# Binder notes: EthD family reductase from Nitrososphaerota

Target (EthD family reductase): MIKLMYILKRREGMSREEFREYWLKNHAPIVLKMPKLRKYVVNVSSGDSEFDGVAELWFDTADDMNTALKSEEGRAVVKDAGNFVSKAYVLTVEEHSLL

Starting binder (94-residue minibinder): DDEADEAEQAEILARLKEALETPDEEALEDVLEEAAGVDAENNPDFYDAMGQVLRQAYRKSDGEDKEFVRFGMFAFANFMAANGLSVEVDFDDQ

Folding the sequences together gives this model.
Amino acid sequence: MIKLMYILKRREGMSREEFREYWLKNHAPIVLKMPKLRKYVVNVSSGDSEFDGVAELWFDTADDMNTALKSEEGRAVVKDAGNFVSKAYVLTVEEHSLL
Amino acid sequence: DDEADEAEQAEILARLKEALETPDEEALEDVLEEAAGVDAENNPDFYDAMGQVLRQAYRKSDGEDKEFVRFGMFAFANFMAANGLSVEVDFDDQ
């Protein structure tokens, strides 16, 4: 299992409340349509921070992740991200659960 | 051969530029897929150059072209992440 992480900053002029509402109500439903997506977690910053949120997406394999990102649904996710994200740091991670 | 690799990389950068200036989603995807075949460990400056091309195109674009370049910037970041590289994507117009 592989995890794709996006560390996000919101668009200029958007409040933290607006960022949270857009993400949960508008963007997340689009993300949930991606094929091969096993789990999706939205993390919104709980206070003042340089970063406004972290998206976590789980796939069974790197091939499954690439299939999802290249799909029509994955392209829709990317296009919609421009409506609420000003900056993203993107990486894949090897997850180690210690509890 | 370093000179042959540099010529190939320069050609990829030129094709990226063309795909962004005359928006063509298929051409953009083809360029990004070809670029992902370049060995990142031995060619770090190439990926930096691709990022610069995308960022310059984003700053110069307007309207629908800007949305297309934004799509390309995220697609680039996703391809790089799939190859084990962390990538920053910045949509700040300044």

The structures and the binding outcomes on this page are all computed, with outcomes judged from predicted complexes and nothing measured in a lab.

## The C-terminal loop and helix 4

The first variant is F91L. F91 sits in the binder's C-terminal loop, where its backbone hydrogen-bonds with the backbone of target S86 and its ring rests on the same residue. Assessed with F91L, the binder is predicted to outperform the starting design, so it becomes the current lead. L91 keeps both contacts with S86. Nearby, binder E88 trades its salt bridge with target K87 for a hydrogen bond to Y89, and binder F79 loses its packing on K70. Leucine is smaller but still greasy, so it may simply fit this spot more easily.

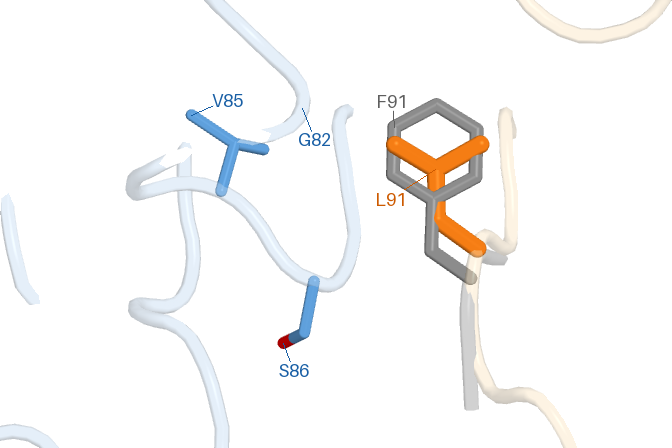
Close-up of F91L with target residues G82, V85 and S86; the old side chain is gray, the new one orange and the target blue. Each close-up shows one of several predicted models, with close polar atoms joined by dashes; the discussion ignores those that don't recur across predictions.

Next comes A81L + V87L + D90N. In the lead, A81 on helix 4 lies against target V90 and L91, and its backbone hydrogen-bonds to T92. V87 in the loop pairs backbone to backbone with V90, and D90 rests on K87. Basically, this trio pushes predicted binding sharply downward, and the lead stays. The model no longer places the binder with confidence, so new contacts can't be read. A likely factor is that leucine is too bulky for the close contact A81 makes, but the three swaps are not separated.

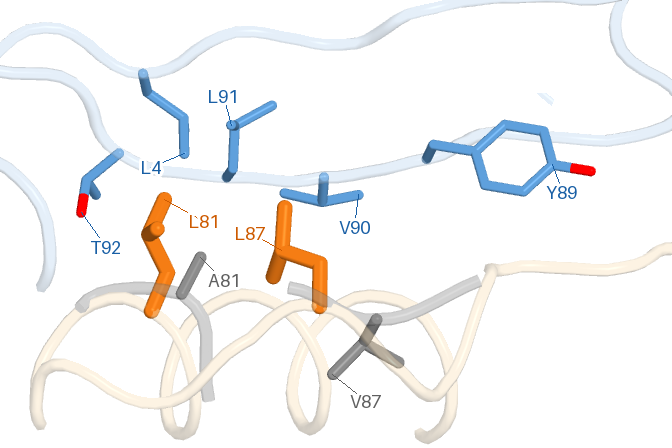
Close-up of A81L and V87L, with the variant laid onto the earlier design's pose, near target L4, Y89, V90, L91 and T92.

A75Q is a single swap on helix 4. A75 has no steady contact with the target, though its neighbors do. The A75Q change seems to help a great deal in the predictions, and it joins F91L in the lead. The Q75 side chain hydrogen-bonds to the backbone of target L69 and packs against V78. Around it, binder F71 now also touches K79, F79 reaches N66, and E25 shifts its salt bridge from R75 to K79. The probable reason is that a longer, polar side chain satisfies a backbone group that alanine cannot reach.

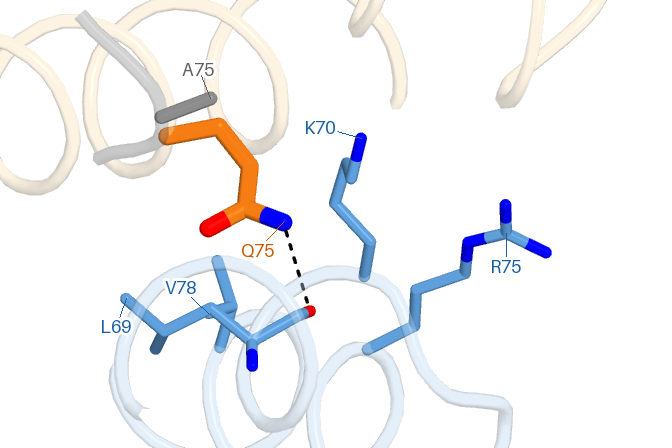
Close-up of A75Q with target residues L69, K70, R75 and V78.

S86L + V89W + L91N changes three loop positions. Binder S86 only grazes target V90 and L91, V89 pairs backbone to backbone with A88, and L91 does the same with S86. Assessed together, these swaps leave the binder performing like the lead, as far as the model can tell, and they are not kept. L86 now packs on target L91, W89 leans on V85, and N91 adds side-chain hydrogen bonds to the backbone of G82 and V85. Both backbone pairings survive. The extra contacts bring no net gain, and the contacts don't say why.

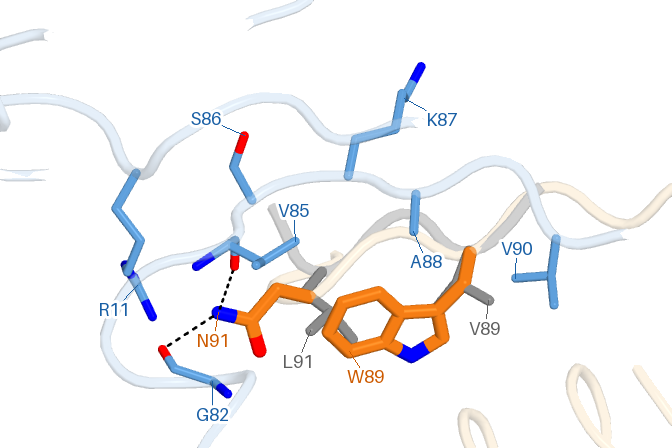
Close-up of L91N and V89W with target residues R11, G82, V85, S86, K87, A88 and V90.

F71M returns to helix 4. F71 lays its ring across target R75, V78 and K79. Basically, F71M pushes predicted binding downward, and the lead keeps its phenylalanine. M71 still touches the same three target residues, so the list of partners hardly explains the drop. Elsewhere, Q75 loses its hydrogen bond to the L69 backbone and F79 lets go of N66, while E25 regains a salt bridge with R75. One plausible reading is that methionine, lacking an aromatic ring, covers this patch less well.

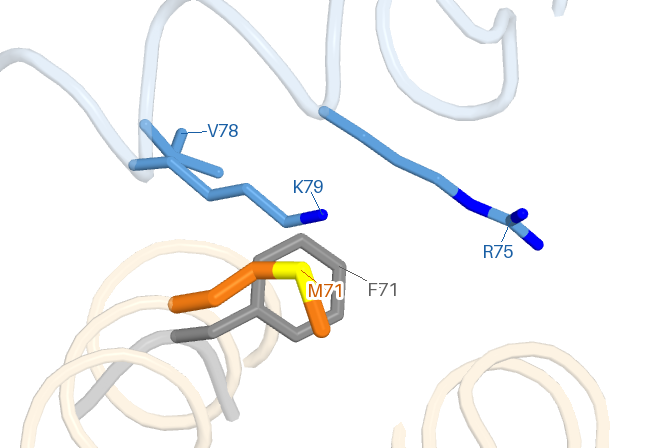
Close-up of F71M with target residues R75, V78 and K79.

## Helix 3 and the end of helix 2

A57K puts a positive charge on helix 3, at a position with no steady contact with the target. The A57K change seems to do nothing to predicted binding, so the lead is unchanged. K57 finds no target partner either. The simplest inference is that this site is too far from the interface for its charge to matter much.

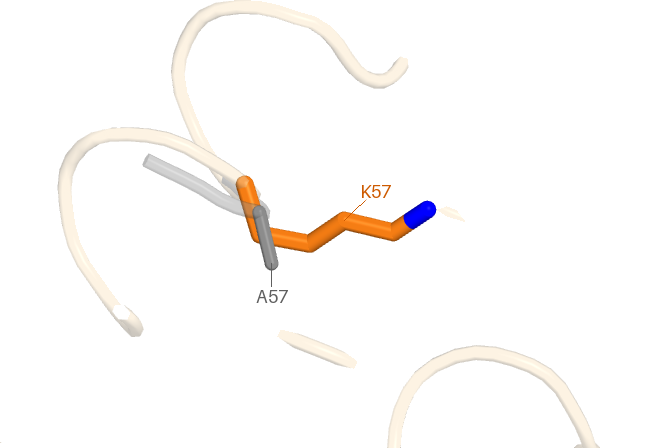
Close-up of A57K, where no target residue is close enough to be drawn.

Y47F, also on helix 3, removes a single hydroxyl group. Y47 has no steady contact with the target. Assessed with Y47F, the binder is predicted to underperform the lead by a wide margin, and the swap is dropped. F47 touches nothing on the target, but contacts shift elsewhere: Q75 loses its hydrogen bond to the L69 backbone, E29 leaves K70 and F79 leaves N66, while E25 gains a salt bridge with R75. The lost hydroxyl may matter inside the binder itself, though the contacts alone can't show that.

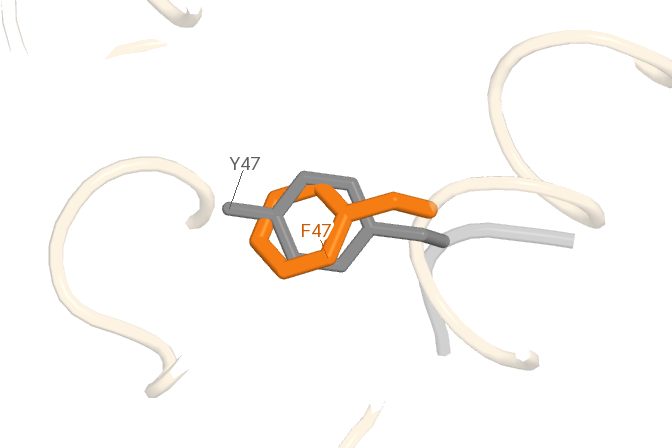
Close-up of Y47F, where no target residue is close enough to be drawn.

G37K sits at the end of helix 2. G37 has no steady contact with the target. Basically, G37K pushes predicted binding nowhere, and the lead stands. K37 makes no contact of its own. The binder's E25 picks up a salt bridge with target R75 and D30 one with K70, yet these extra charge pairs don't lift the prediction. Salt bridges at an exposed surface often add little, which may be the case here.

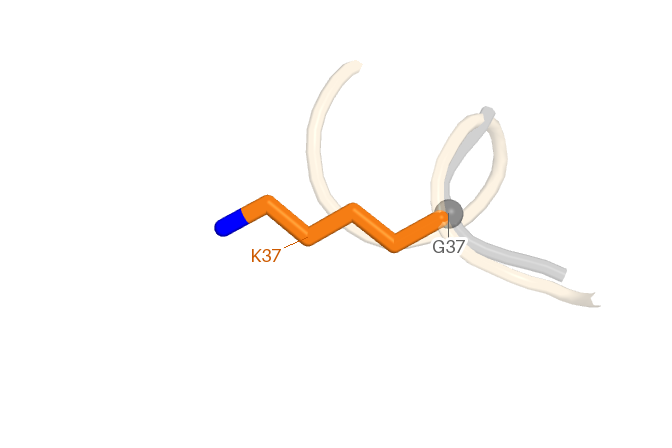
Close-up of G37K, where no target residue is close enough to be drawn.

## Loop and helix contacts around K87, V90 and R75

E88R reverses a charge in the C-terminal loop. E88 packs on target K87 and Y89 and forms a salt bridge with K87. The E88R change seems to hurt in the predictions, and the lead keeps its glutamate. R88 still packs on Y89, but the contact with K87 is gone. The likely reason is charge: arginine cannot pair with a lysine as glutamate does, and the two repel.

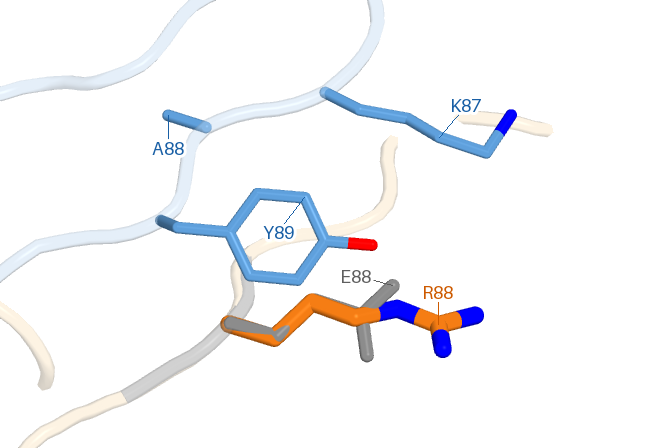
Close-up of E88R with target residues K87, A88 and Y89.

E25P + A77Y + F79Y spans two helices. On helix 2, E25 packs on target R75 and forms a salt bridge with K79. On helix 4, A77 lightly touches V90, and F79 packs on N66 and K70. Assessed with all three swaps, the binder is predicted to fall far behind the lead, which stays as it is. The modelled placement is too uncertain to give new contacts. Proline is a poor fit within most helices, and it also removes a negative charge, so E25P is a reasonable suspect, but nothing here isolates it from the other two.

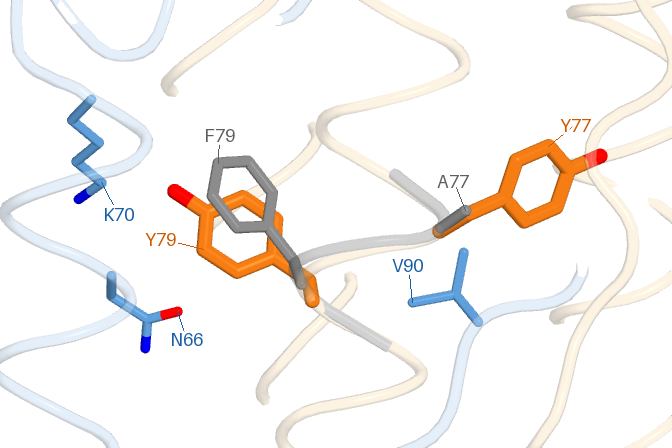
Close-up of F79Y and A77Y with target residues N66, K70 and V90.

A36S is a small swap on helix 2, adding one hydroxyl. A36 has no steady contact with the target. Basically, A36S pushes predicted binding steeply downward, and it is not carried forward. S36 makes no target contact either. Instead, E25 stops packing on R75, E29 leaves K70, and Q75 loses its hydrogen bond to the L69 backbone. How so slight a change causes this is unclear from the contacts.

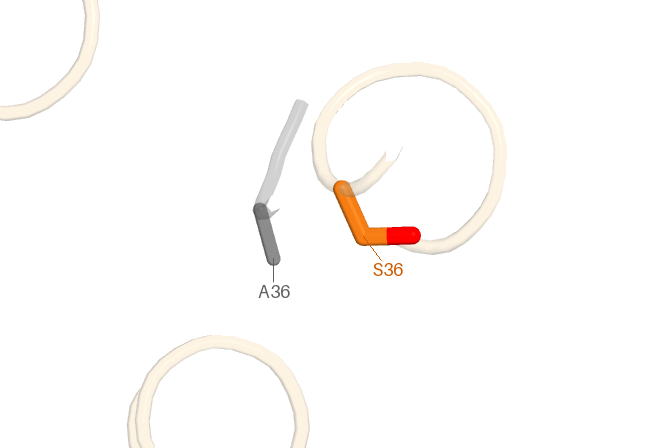
Close-up of A36S, where no target residue is close enough to be drawn.

D62T + M80A + S86T mixes a loop position, a helix 4 position and the C-terminal loop. D62 and M80 have no steady contact with the target, and S86 only brushes V90 and L91. The combined change seems to help in the predictions, and all three swaps enter the lead. T62 and A80 still touch nothing on the target. T86 packs on Y89, and its side chain hydrogen-bonds to the backbone of V90. In exchange, V87 loses its backbone pairing with V90, E29 leaves K70 and F79 leaves N66. T86 is the only swap with new contacts, but the variant can't say which of the three earns the gain.

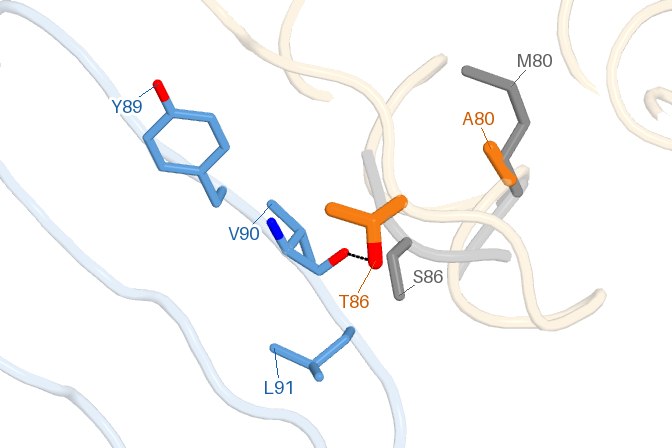
Close-up of S86T and M80A with target residues Y89, V90 and L91.

## The end of the loop, and helix 2 beside R75

D92K flips the charge near the binder's C-terminus. D92 only grazes target S86. Assessed with D92K, the binder is predicted to perform like the lead, so the aspartate stays. K92 lightly touches both S86 and the acidic E12. Opposite charges should suit each other here, but the contact is probably too slight to count for much.

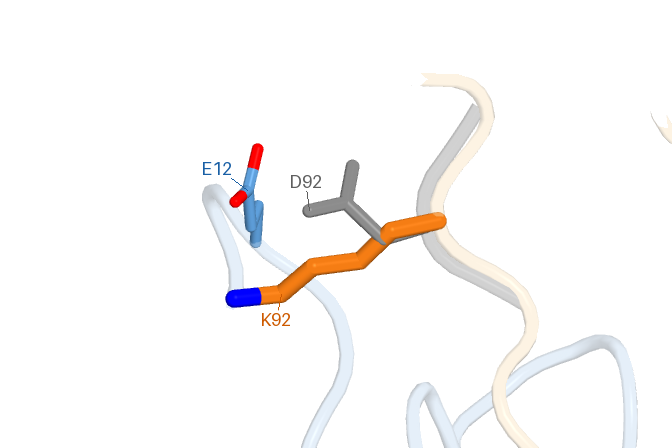
Close-up of D92K with target residue E12.

G37K appears here on the updated lead. G37 still has no steady contact with the target. Basically, G37K moves predicted binding neither up nor down, and it is left out. K37 touches nothing. T86 loses its hydrogen bond to the V90 backbone and moves its packing from Y89 to L91, while V87 regains its backbone pairing with V90. These changes may offset one another.

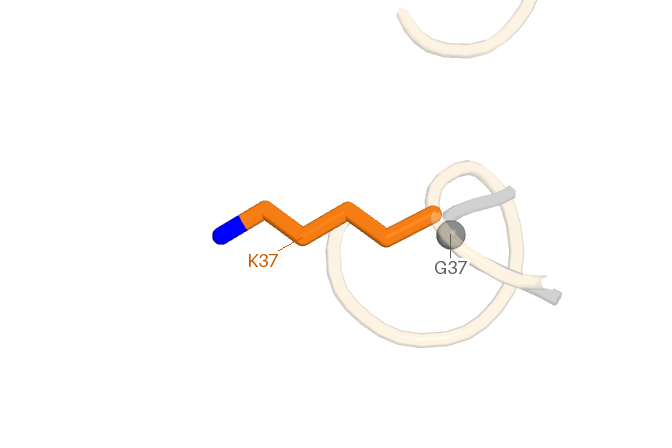
Close-up of G37K on the updated lead, where no target residue is close enough to be drawn.

D1S + E26D + V69A touches the N-terminus, helix 2 and helix 4. D1 and V69 have no steady contact with the target, and E26 barely meets R75. The change seems to do nothing in the predictions, and the lead is kept. D26 forms a salt bridge with R75, while S1 and A69 remain without target contacts. The binder's E25 already pairs with R75, so a second acid there may be redundant.

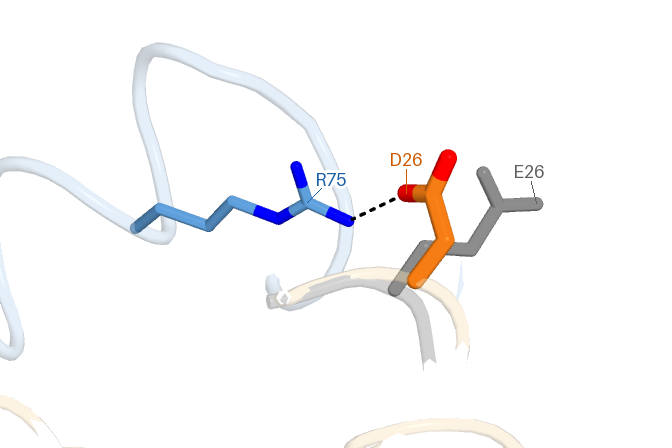
Close-up of E26D, from the variant that also carries D1S and V69A, with target residue R75.

A77P + A81V + E88R returns to helix 4 and the loop. A77 packs on target V90. A81 packs on V90 and L91, with its backbone hydrogen-bonded to T92. E88 hydrogen-bonds to Y89 and packs on it. Assessed together, these swaps leave the binder far below the lead by prediction, and none is kept. P77 stays on V90, and V81 adds contact with L4 but loses the bond to T92. R88 sits near the like-charged K87, and Q75 loses its bond to the L69 backbone. Proline probably strains the helix, though its share of the loss can't be separated.

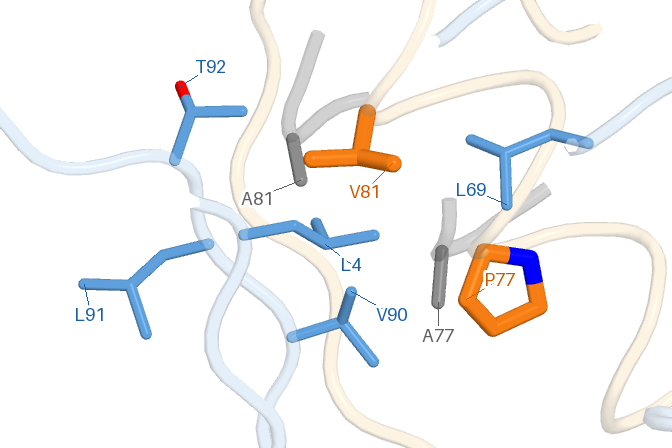
Close-up of A81V and A77P with target residues L4, L69, V90, L91 and T92.

A36S is tried on the updated lead as well. A36 still has no steady contact with the target. Basically, A36S leaves predicted binding where it was, and the lead holds. S36 has no target contact, and no other contact shifts. The same swap does great harm in the earlier background, so its effect seems to depend on the rest of the binder, or the earlier prediction is less dependable than it looks.

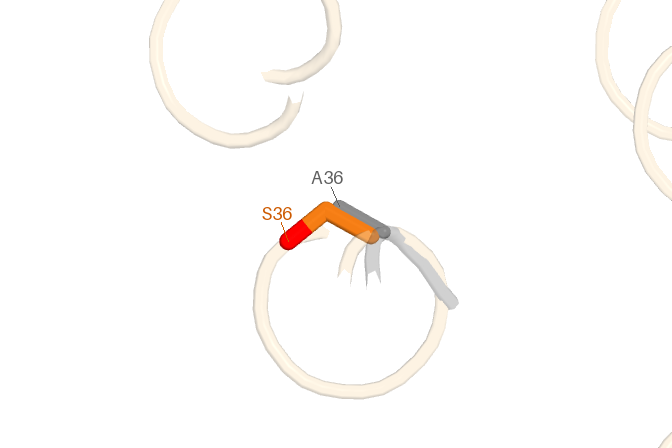
Close-up of A36S on the updated lead, where no target residue is close enough to be drawn.

E26D stands alone this time. E26 barely touches target R75. The E26D change seems to do nothing to predicted binding, and the lead is unchanged. D26 forms a salt bridge with R75, just as it does alongside D1S and V69A. Again, E25 already serves that arginine, which may be why another acid adds nothing.

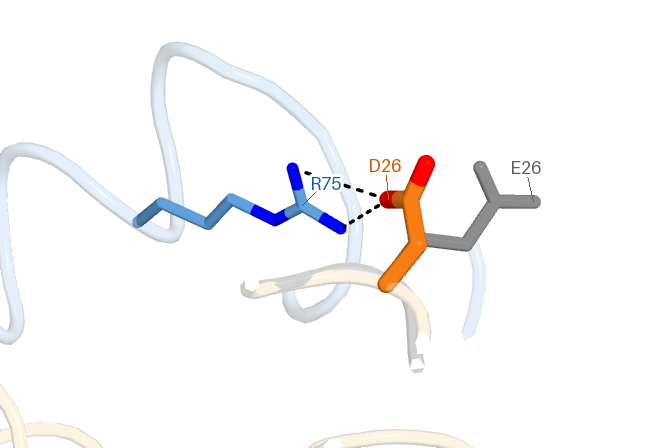
Close-up of E26D alone with target residue R75.

## The whole interface

The best design overall is the lead carrying F91L, A75Q, D62T, M80A and S86T. It is predicted to bind far better than the starting design.

Best design: DDEADEAEQAEILARLKEALETPDEEALEDVLEEAAGVDAENNPDFYDAMGQVLRQAYRKSTGEDKEFVRFGMFQFANFAAANGLTVEVDLDDQ

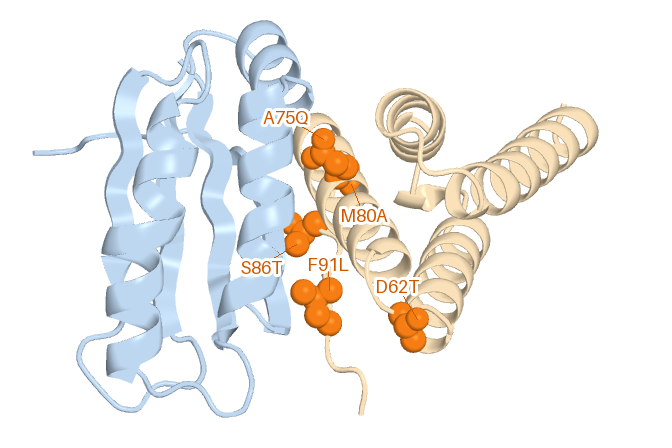
The whole complex, with the target pale blue, the binder pale orange and the side chains that differ from the start shown as orange spheres.

## What this target wants from a binder

The predictions favor a helix 4 that is greasy on its target-facing side, with one well-placed polar group. F71 and F74 cover the patch around target R75, V78, K79 and A81, and F71 does better as phenylalanine than as methionine. At position 75, glutamine reaches the L69 backbone; every variant that loses this bond is predicted to do worse, though other things change in those variants too. A77 and A81 sit close to V90 and L91, and small side chains look safest there. Every variant that alters them falls sharply, but always with other swaps in play.

In the C-terminal loop, the backbone pairings of V89 with target A88 and of L91 with S86 are worth keeping. Leucine is favored over phenylalanine at 91. Position 88 should stay acidic beside K87, and arginine is best avoided. Threonine at 86 is promising but unproven alone.

On helix 2, the acids E25, E29 and E33 suit the basic R75, K79 and K70. One more salt bridge to R75 brings no predicted gain. Proline within the helices is a risk, though it is never tested alone. Finally, a residue far from the target is not automatically free to change: A57K and G37K are tolerated, but Y47F is not, and A36S depends on its background.